# Substitutions in an antibody Fv against a Chitinolyticbacter BspC domain-containing protein

Target sequence: MNRLLLPLLLAAPLLASAAEAPQAVSADVIRCYERLLERVPKRTPYSSILASESQLAAGQVERQRSAFSSRISQPVDARVIIRGTGWRERTEVPLWLKCGLNNGQIVTWEVEKRVSQNPS

Starting Fv: VH: QVQLQESGPGLVAPSQSLSITCTVSGFSLKNTIMNWVRQPPGKGLEWLGMILANGLAFYNSALKSRLSISKDNSKSQVFLKMNSLHTDDTARYYCARAIDGSLSYWGQGTTLTVSS VL: DIVLTQSPASLSASVGETVTITCRASGNIRNYLAWYQQKQGKSPQLLVYSGSSLADGVPSRFSGSGSGTQYSLKINSLQPEDFGSYYCQHSFNAPITFGGGTKLEIK

Predicted starting complex, target first:
């Protein structure tokens, strides 16, 4: 009886694909991350934050006028959203790293524990 | 007074490695984004890479496999390393401080010649 | 990577003339564009940031304009010290890139 095995095609493509992630990272994402690197340890219980290069490349810039978040009603014309982690009480916590922009300037920011697919 | 000063080896043989140091003063390196830019003789500016406040670096796509940028905040120094040099790497190498993505302060640059 | 195409590559003009240099981006860069002047034998100097804002100490005869993928640097009433090379640079995303440059020479 002929066994149809798909073993070899599976291994090679997967390894090559991991190296192909887009490397372009938005300046607004970078500026947000830089702001939060400085602010989060001073203003929150998280002693540090981290986002990988791929998480920064996947960062979103939502360009529409809205309230910043469910907890912060500051009007913004863009919102930066980054998947990252924070360190708190010896535990790594998945975080939404968020900045609100008006005319390209950060006017508010927040870190939020990631408990759903989207930030609030 | 913001100041940036590059120093490097001047002359290097092909296939060797480059190491250039940018020493800064008048601002805190730990809170800034630093960039490296080069200019071959008679040619244009080419961005090489940048290093974020936390040490994460981004590189020119064509050169990424040969470049490494690092820094030492306590010494106020940023480092550029480039492996596998060839004669096309002959250029003036600059460090520059970014403010909101624009390169507002530049060093005088240091010349690297790659020659047999 | 976003490619910036400058034109012209070189330009001859007389003192007192008005010149315009263009920079075209391969994608929308949302005014994340800077212009630099480089005089012979010197480091580049920032002229314009954010598409149209003049850096400190830059004479008002320089102006930047544009949006999206099309940007321009205009120099009114050229002075002898304005001759040299000019570069655009985007900072919309990393990696950043420079334009190929424009050499401005005395006619």
């Amino acid at each position: 009886m002929n066994r149809l095995l798909l073993p070899l095609l599976l291994a090679a493509p997967l390894l090559a694909s991991a190296a192909e992630a887009p490397q372009a990272v938005s300046a607004d994402v970078i500026r947000c991350y830089e702001r939060l690197l400085e602010r989060v340890p001073k203003r929150t219980p998280y002693s540090s934050i981290l986002a990988s290069e791929s998480q920064l490349a996947a960062g979103q810039v939502e360009r529409q006028r809205s309230a910043f978040s469910s907890r912060i009603s500051q009007p913004v014309d863009a919102r930066v959203i980054i998947r990252g982690t924070g360190w708190r009480e010896r535990t790594e916590v998945p975080l939404w790293l968020k900045c609100g922009l008006n005319n390209g300037q950060i006017v508010t920011w927040e870190v939020e524990k990631r408990v759903s697919q989207n930030p609030s | 007074q913001v100041q940036l000063q590059e120093s490097g080896p001047g002359l290097v043989a092909p296939s060797q490695s480059l190491s250039i140091t940018c020493t800064v003063s008048g601002f805190s390196l730990k809170n800034t984004i630093m960039n490296w830019v080069r200019q071959p003789p008679g040619k244009g500016l080419e961005w090489l890479g940048m290093i974020l406040a936390n040490g994460l670096a981004f590189y020119n796509s064509a050169l990424k496999s040969r470049l490494s940028i690092s820094k030492d905040n306590s010494k106020s120094q940023v480092f550029l390393k480039m492996n596998s040099l060839h004669t096309d790497d002959t250029a003036r190498y600059y460090c520059a401080r970014a403010i909101d993505g624009s390169l507002s302060y530049w060093g005088q640059g240091t010349t690297l010649t790659v020659s047999s | 990577d976003i490619v910036l195409t400058q034109s012209p590559a070189s330009l001859s003009a007389s003192v007192g003339e008005t010149v315009t240099i263009t920079c075209r981006a391969s994608g929308n860069i949302r005014n994340y564009l800077a212009w630099y002047q480089q005089k012979q034998g010197k480091s580049p100097q920032l002229l314009v940031y954010s598409g149209s804002s003049l850096a400190d100490g830059v004479p008002s005869r320089f102006s930047g304009s544009g949006s999206g993928t099309q940007y321009s640097l205009k120099i009114n009433s050229l002075q002898p010290e304005d001759f040299g090379s000019y570069y655009c640079q985007h900072s919309f995303n990393a990696p950043i890139t420079f334009g190929g440059g424009t050499k401005l020479e005395i006619k």

The target is a BspC domain-containing protein from Chitinolyticbacter, or possibly one domain of it. The site centres on a helical stretch from target Ala27 to Leu37 and the loop before it, with target Glu53, Leu56 and Arg63 nearby. Numbering is sequential along each chain, and binder residues are marked VH or VL.

In the starting Fv, CDR-L3 forms backbone hydrogen bonds with target Val25 and Ala27, while CDR-L1 meets target Asp28 and Arg63. VH covers target Val25, Tyr33, Glu34, Leu37 and Glu53, mainly through CDR-H2.

Every structure and every effect on binding described here is computed rather than measured. Each mutant is built on and compared with the template, the best design so far.

## 1. VH Phe58Tyr

VH Phe58Tyr comes out far behind in the prediction, and the starting Fv remains the template. In CDR-H2, the phenylalanine rests against target Val25 and Glu53, whereas the mutant cannot be placed reliably on the target. Tyrosine adds only a hydroxyl, so a polar group may be costly to bury here.

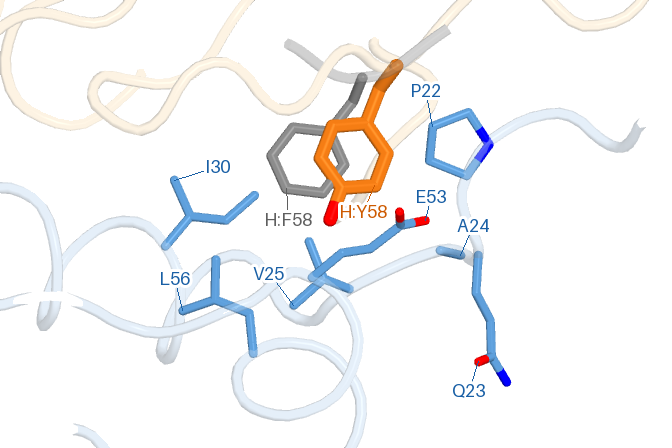
VH Phe58Tyr, with the old side chain in gray, the new one in orange and target residues, including Val25, Glu53 and Leu56, in blue. Throughout, dashed lines are the polar contacts of just the one model drawn; the text goes by what most predictions agree on, which may be fewer bonds.

## 2. VH Gly101Leu

With VH Gly101Leu, predicted binding is improved, and the mutant becomes the template. Glycine at this CDR-H3 position makes no lasting contact, while leucine lies against target Ala27 and Ile30. The gain probably comes from covering this nonpolar patch of the helix.

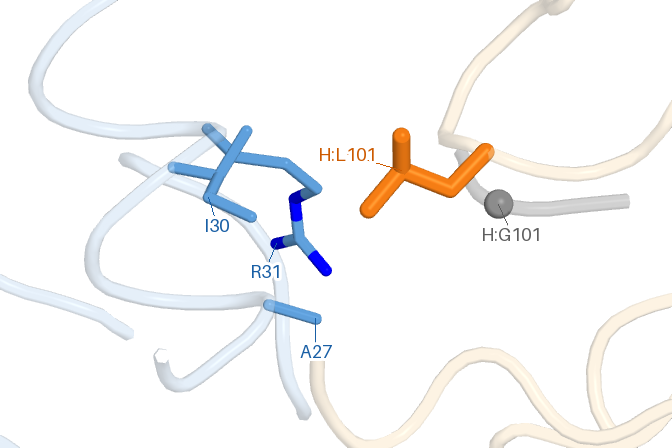
VH Gly101Leu beside target Ala27, Ile30 and Arg31.

## 3. VH Phe58Asn

VH Phe58Asn greatly reduces predicted binding and is dropped. No dependable complex emerges once a small amide replaces the ring that meets target Val25 and Glu53. Together with the tyrosine result, this suggests that polarity is poorly tolerated here, whether the side chain is large or small.

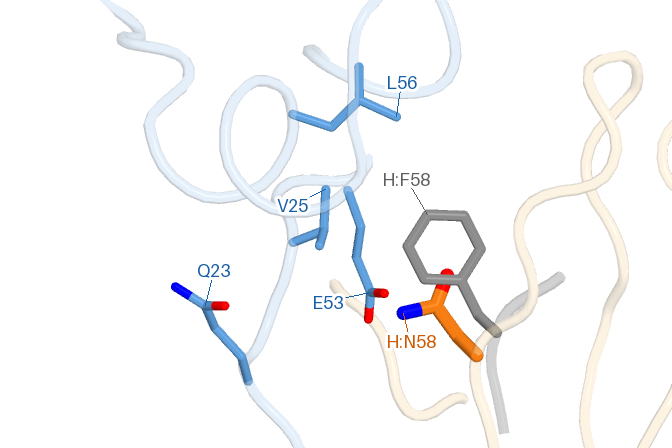
VH Phe58Asn with target Gln23, Val25, Glu53 and Leu56.

## 4. VH Phe58Leu

The VH Phe58Leu mutant comes out ahead in the prediction and is the new template. Leucine preserves the contacts with target Val25 and Glu53, and VH Ser61 now reaches target Pro22. The position appears to need a hydrophobic side chain rather than an aromatic one, and the smaller leucine may let neighbouring residues settle closer.

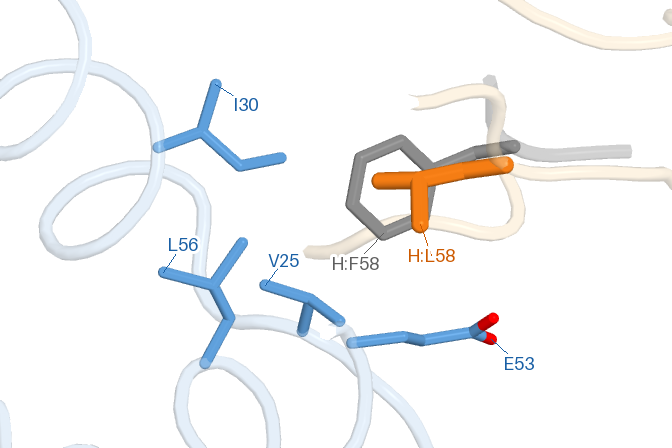
VH Phe58Leu among target Val25, Ile30, Glu53 and Leu56.

## 5. VH Leu56Phe

Predicted binding is sharply reduced by VH Leu56Phe, so the template stands. This CDR-H2 leucine only grazes target Ala51, Glu53 and Leu56. Phenylalanine brushes just the latter two, while VH Leu101 gains a contact with target Arg31. These small shifts do not explain so large a loss.

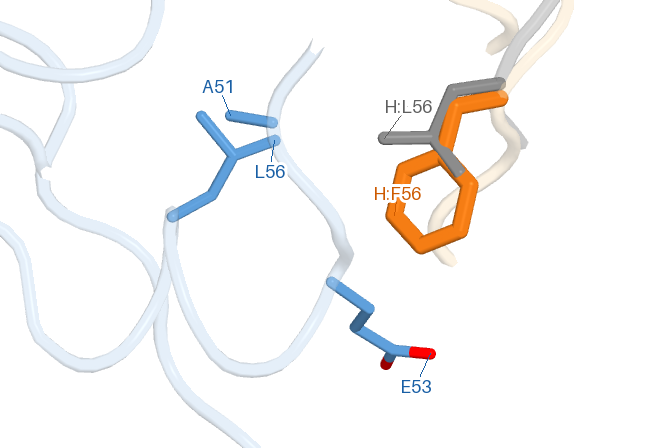
VH Leu56Phe near target Ala51, Glu53 and Leu56.

## 6. VH Leu52Ala

VH Leu52Ala falls far behind in the prediction and is not kept. The leucine, also in CDR-H2, sits against target Tyr33, whereas alanine makes only a glancing contact with target Glu34. Losing the hydrophobic contact with the ring is the likely cost, and a new contact between VH Leu101 and target Arg31 does not make up for it.

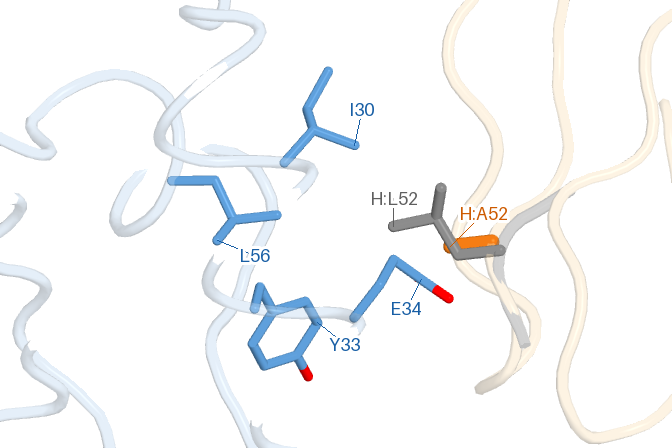
VH Leu52Ala with target Ile30, Tyr33, Glu34 and Leu56.

## 7. VL Phe92Gln

VL Phe92Gln leaves predicted binding essentially unchanged, and the template keeps phenylalanine. Both residues form the same main-chain hydrogen bond from CDR-L3 to target Ala27, which VL Tyr32 also contacts in the mutant. A bond between backbones needs no particular side chain, which may explain the tolerance.

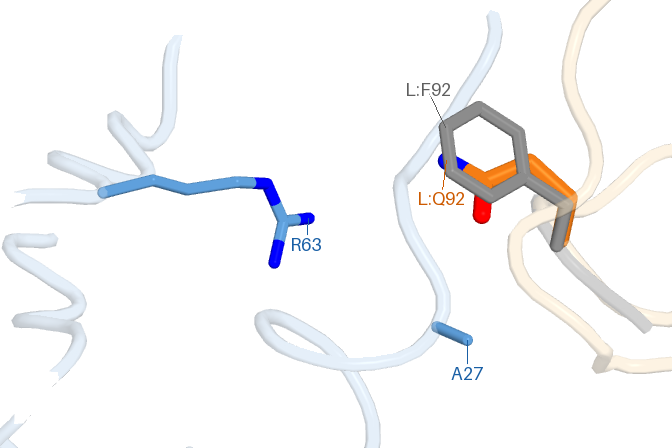
VL Phe92Gln beside target Ala27 and Arg63.

## 8. VL Arg30Tyr

With VL Arg30Tyr, predicted binding is reduced, and arginine stays. This CDR-L1 arginine lies against target Arg63, bringing two positive charges together. Tyrosine keeps the contact and removes the apparent repulsion, so the contacts leave the loss unexplained.

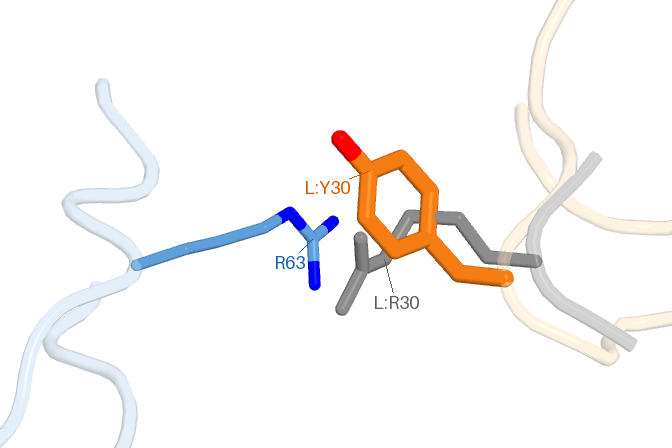
VL Arg30Tyr next to target Arg63.

## 9. VH Asn54Lys, VH Asp100Ser and VL Ala94Val

The mutant combining VH Asn54Lys, VH Asp100Ser and VL Ala94Val comes out far behind in the prediction, and none of the three is kept. VH Lys54 still meets target Leu37 but lacks the asparagine's hydrogen bond to target Tyr33. VH Ser100 forms a backbone hydrogen bond with target Arg31, which the aspartate only skims. VL Val94 retains the main-chain bond to target Val25 and adds contact with target Ile30.

Elsewhere, VH Leu52 loses its contact with target Tyr33, as does VH Leu58 with target Val25. A loosened CDR-H2 is a plausible cause, although no single substitution can be blamed.

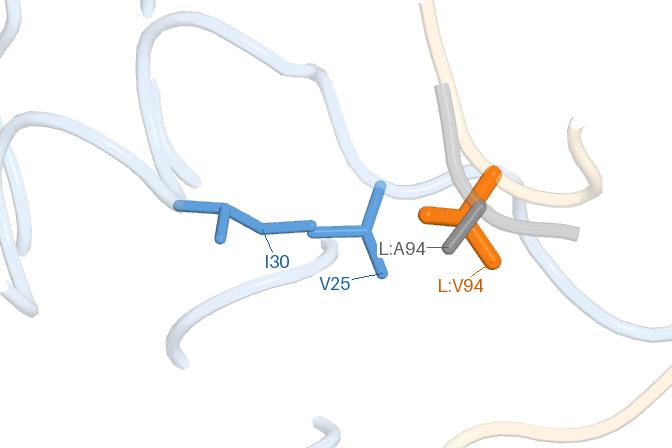
VL Ala94Val with target Val25 and Ile30.

## 10. VL Tyr32Asn, VL Ala94Met and VL Pro95Val

Together, VL Tyr32Asn, Ala94Met and Pro95Val strongly reduce predicted binding, and all are discarded. In the template, VL Tyr32 hydrogen-bonds to target Asp28, VL Ala94 pairs with the backbone of target Val25, and VL Pro95 lightly touches target Ala24. The mutant has no reliable binding arrangement. Removing proline may alter the shape of CDR-L3, but the three effects cannot be separated.

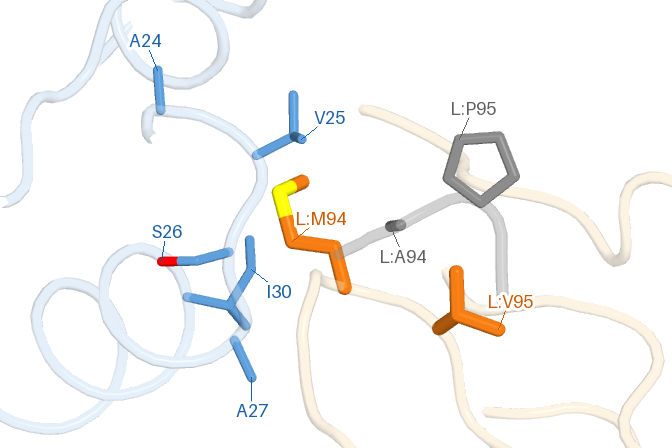
VL Ala94Met and Pro95Val alongside target Ala24 to Ala27 and Ile30.

## 11. VH Leu56Ile

VH Leu56Ile comes out behind in the prediction, leaving the template as it is. Isoleucine keeps the faint contacts with target Ala51, Glu53 and Leu56 and adds equally faint ones with target Tyr33 and Ser52. VH Asn54 also settles against target Tyr33. Since both phenylalanine and isoleucine fall behind, leucine's shape may suit the loop in a way the contacts do not reveal.

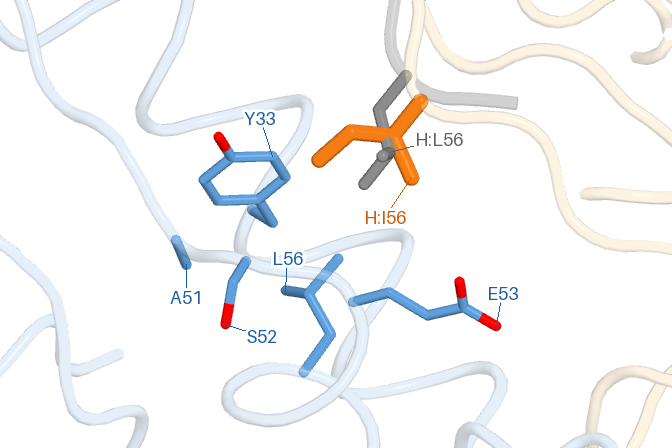
VH Leu56Ile with target Tyr33, Ala51, Ser52, Glu53 and Leu56.

## 12. VL Asn93Trp

Predicted binding is much reduced with VL Asn93Trp, which is not carried forward. Asparagine in CDR-L3 rests on target Ala24, whereas tryptophan meets target Ile30, Glu53 and Leu56 with the Fv positioned differently. The bulky indole may be incompatible with the original arrangement, so its new contacts need not represent a gain.

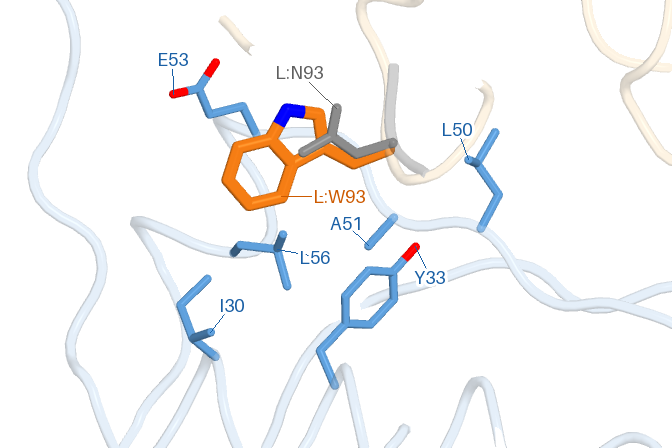
VL Asn93Trp near target Ile30, Glu53 and Leu56, with the template superimposed on the mutant's pose.

## 13. VH Leu52Lys

VH Leu52Lys ends up far behind in the prediction, and leucine is retained. Where the template has a nonpolar contact with target Tyr33, the mutant yields no trustworthy model of the complex. Alanine is short and lysine is charged, so this position probably needs both bulk and hydrophobicity.

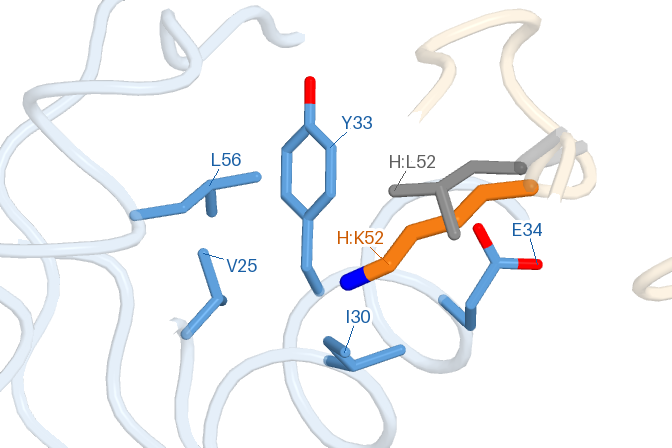
VH Leu52Lys near target Ile30, Tyr33 and Glu34, with the mutant superimposed on the template's pose.

## 14. VH Ala53Ser, VL Tyr32Glu and VL Ala94Leu

With VH Ala53Ser, VL Tyr32Glu and VL Ala94Leu, predicted binding is improved, and all three enter the template. VH Ser53 keeps the backbone hydrogen bond to target Glu34 and adds one through its side chain. VL Glu32 trades the tyrosine's hydrogen bond to target Asp28 for a salt bridge with target Arg31, despite lying near that aspartate's negative charge. VL Leu94 keeps the main-chain bond to target Val25 and lays its side chain against target Val25 and Ile30.

VH Leu58 loses contact with target Val25, and VH Ser61 with target Pro22. The new interactions presumably outweigh these losses, but the credit belongs to the set as a whole.

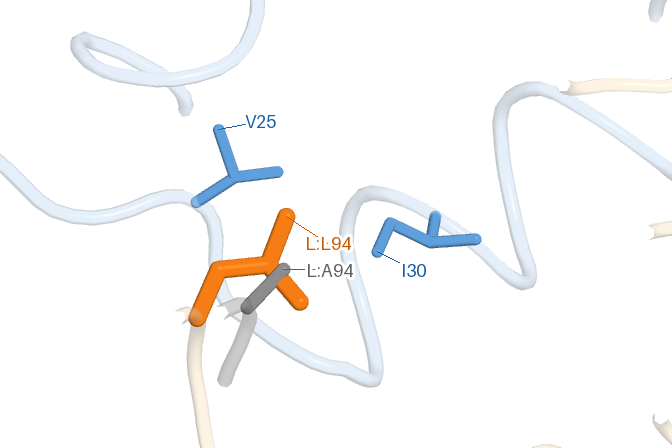
VL Ala94Leu with target Val25 and Ile30.

## The final design and what the predictions favor

Mutant 14 is the best design overall and comes out far ahead of the starting Fv in the prediction. It carries VH Ala53Ser, Phe58Leu and Gly101Leu with VL Tyr32Glu and Ala94Leu, and its interface is modelled with confidence.

Final Fv: VH: QVQLQESGPGLVAPSQSLSITCTVSGFSLKNTIMNWVRQPPGKGLEWLGMILSNGLALYNSALKSRLSISKDNSKSQVFLKMNSLHTDDTARYYCARAIDLSLSYWGQGTTLTVSS VL: DIVLTQSPASLSASVGETVTITCRASGNIRNELAWYQQKQGKSPQLLVYSGSSLADGVPSRFSGSGSGTQYSLKINSLQPEDFGSYYCQHSFNLPITFGGGTKLEIK

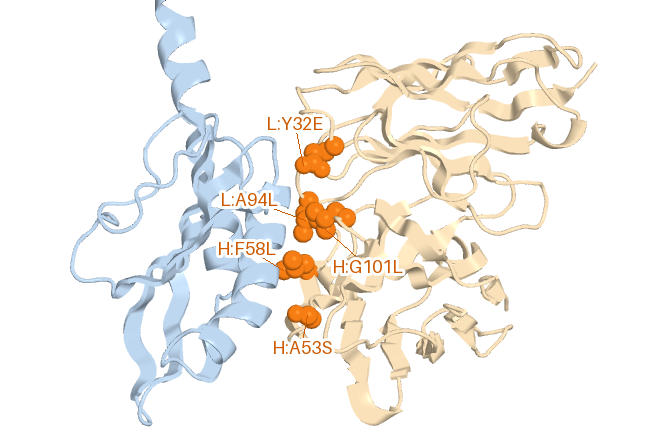
The final complex, with the target in pale blue, the Fv in pale orange and the side chains that differ from the start as orange spheres.

The predictions favor aliphatic contacts across this site: VH Leu52 on target Tyr33, VH Leu58 against target Glu53 and VH Leu101 on target Ala27. VL Leu94, tested only in combination, covers target Val25 and Ile30, while VH Ile33 rests on target Glu34.

Polar partners complete the modelled interface. Small hydrogen-bonding side chains, VH Ser53 and Asn54, engage target Glu34 and Tyr33 respectively. The acidic VH Asp100 and VL Glu32 pair with target Arg31, and the framework residue VH Lys64 pairs with target Glu53. VL positions 92 and 94 bond to the target backbone, and the former accepts either phenylalanine or glutamine.

The predictions disfavor polar side chains at VH 58, small or charged ones at VH 52, and tryptophan in place of VL Asn93. They also favor keeping VH Leu56 and VL Arg30, showing that neither faint contact nor a nearby like charge is sufficient reason to replace a residue.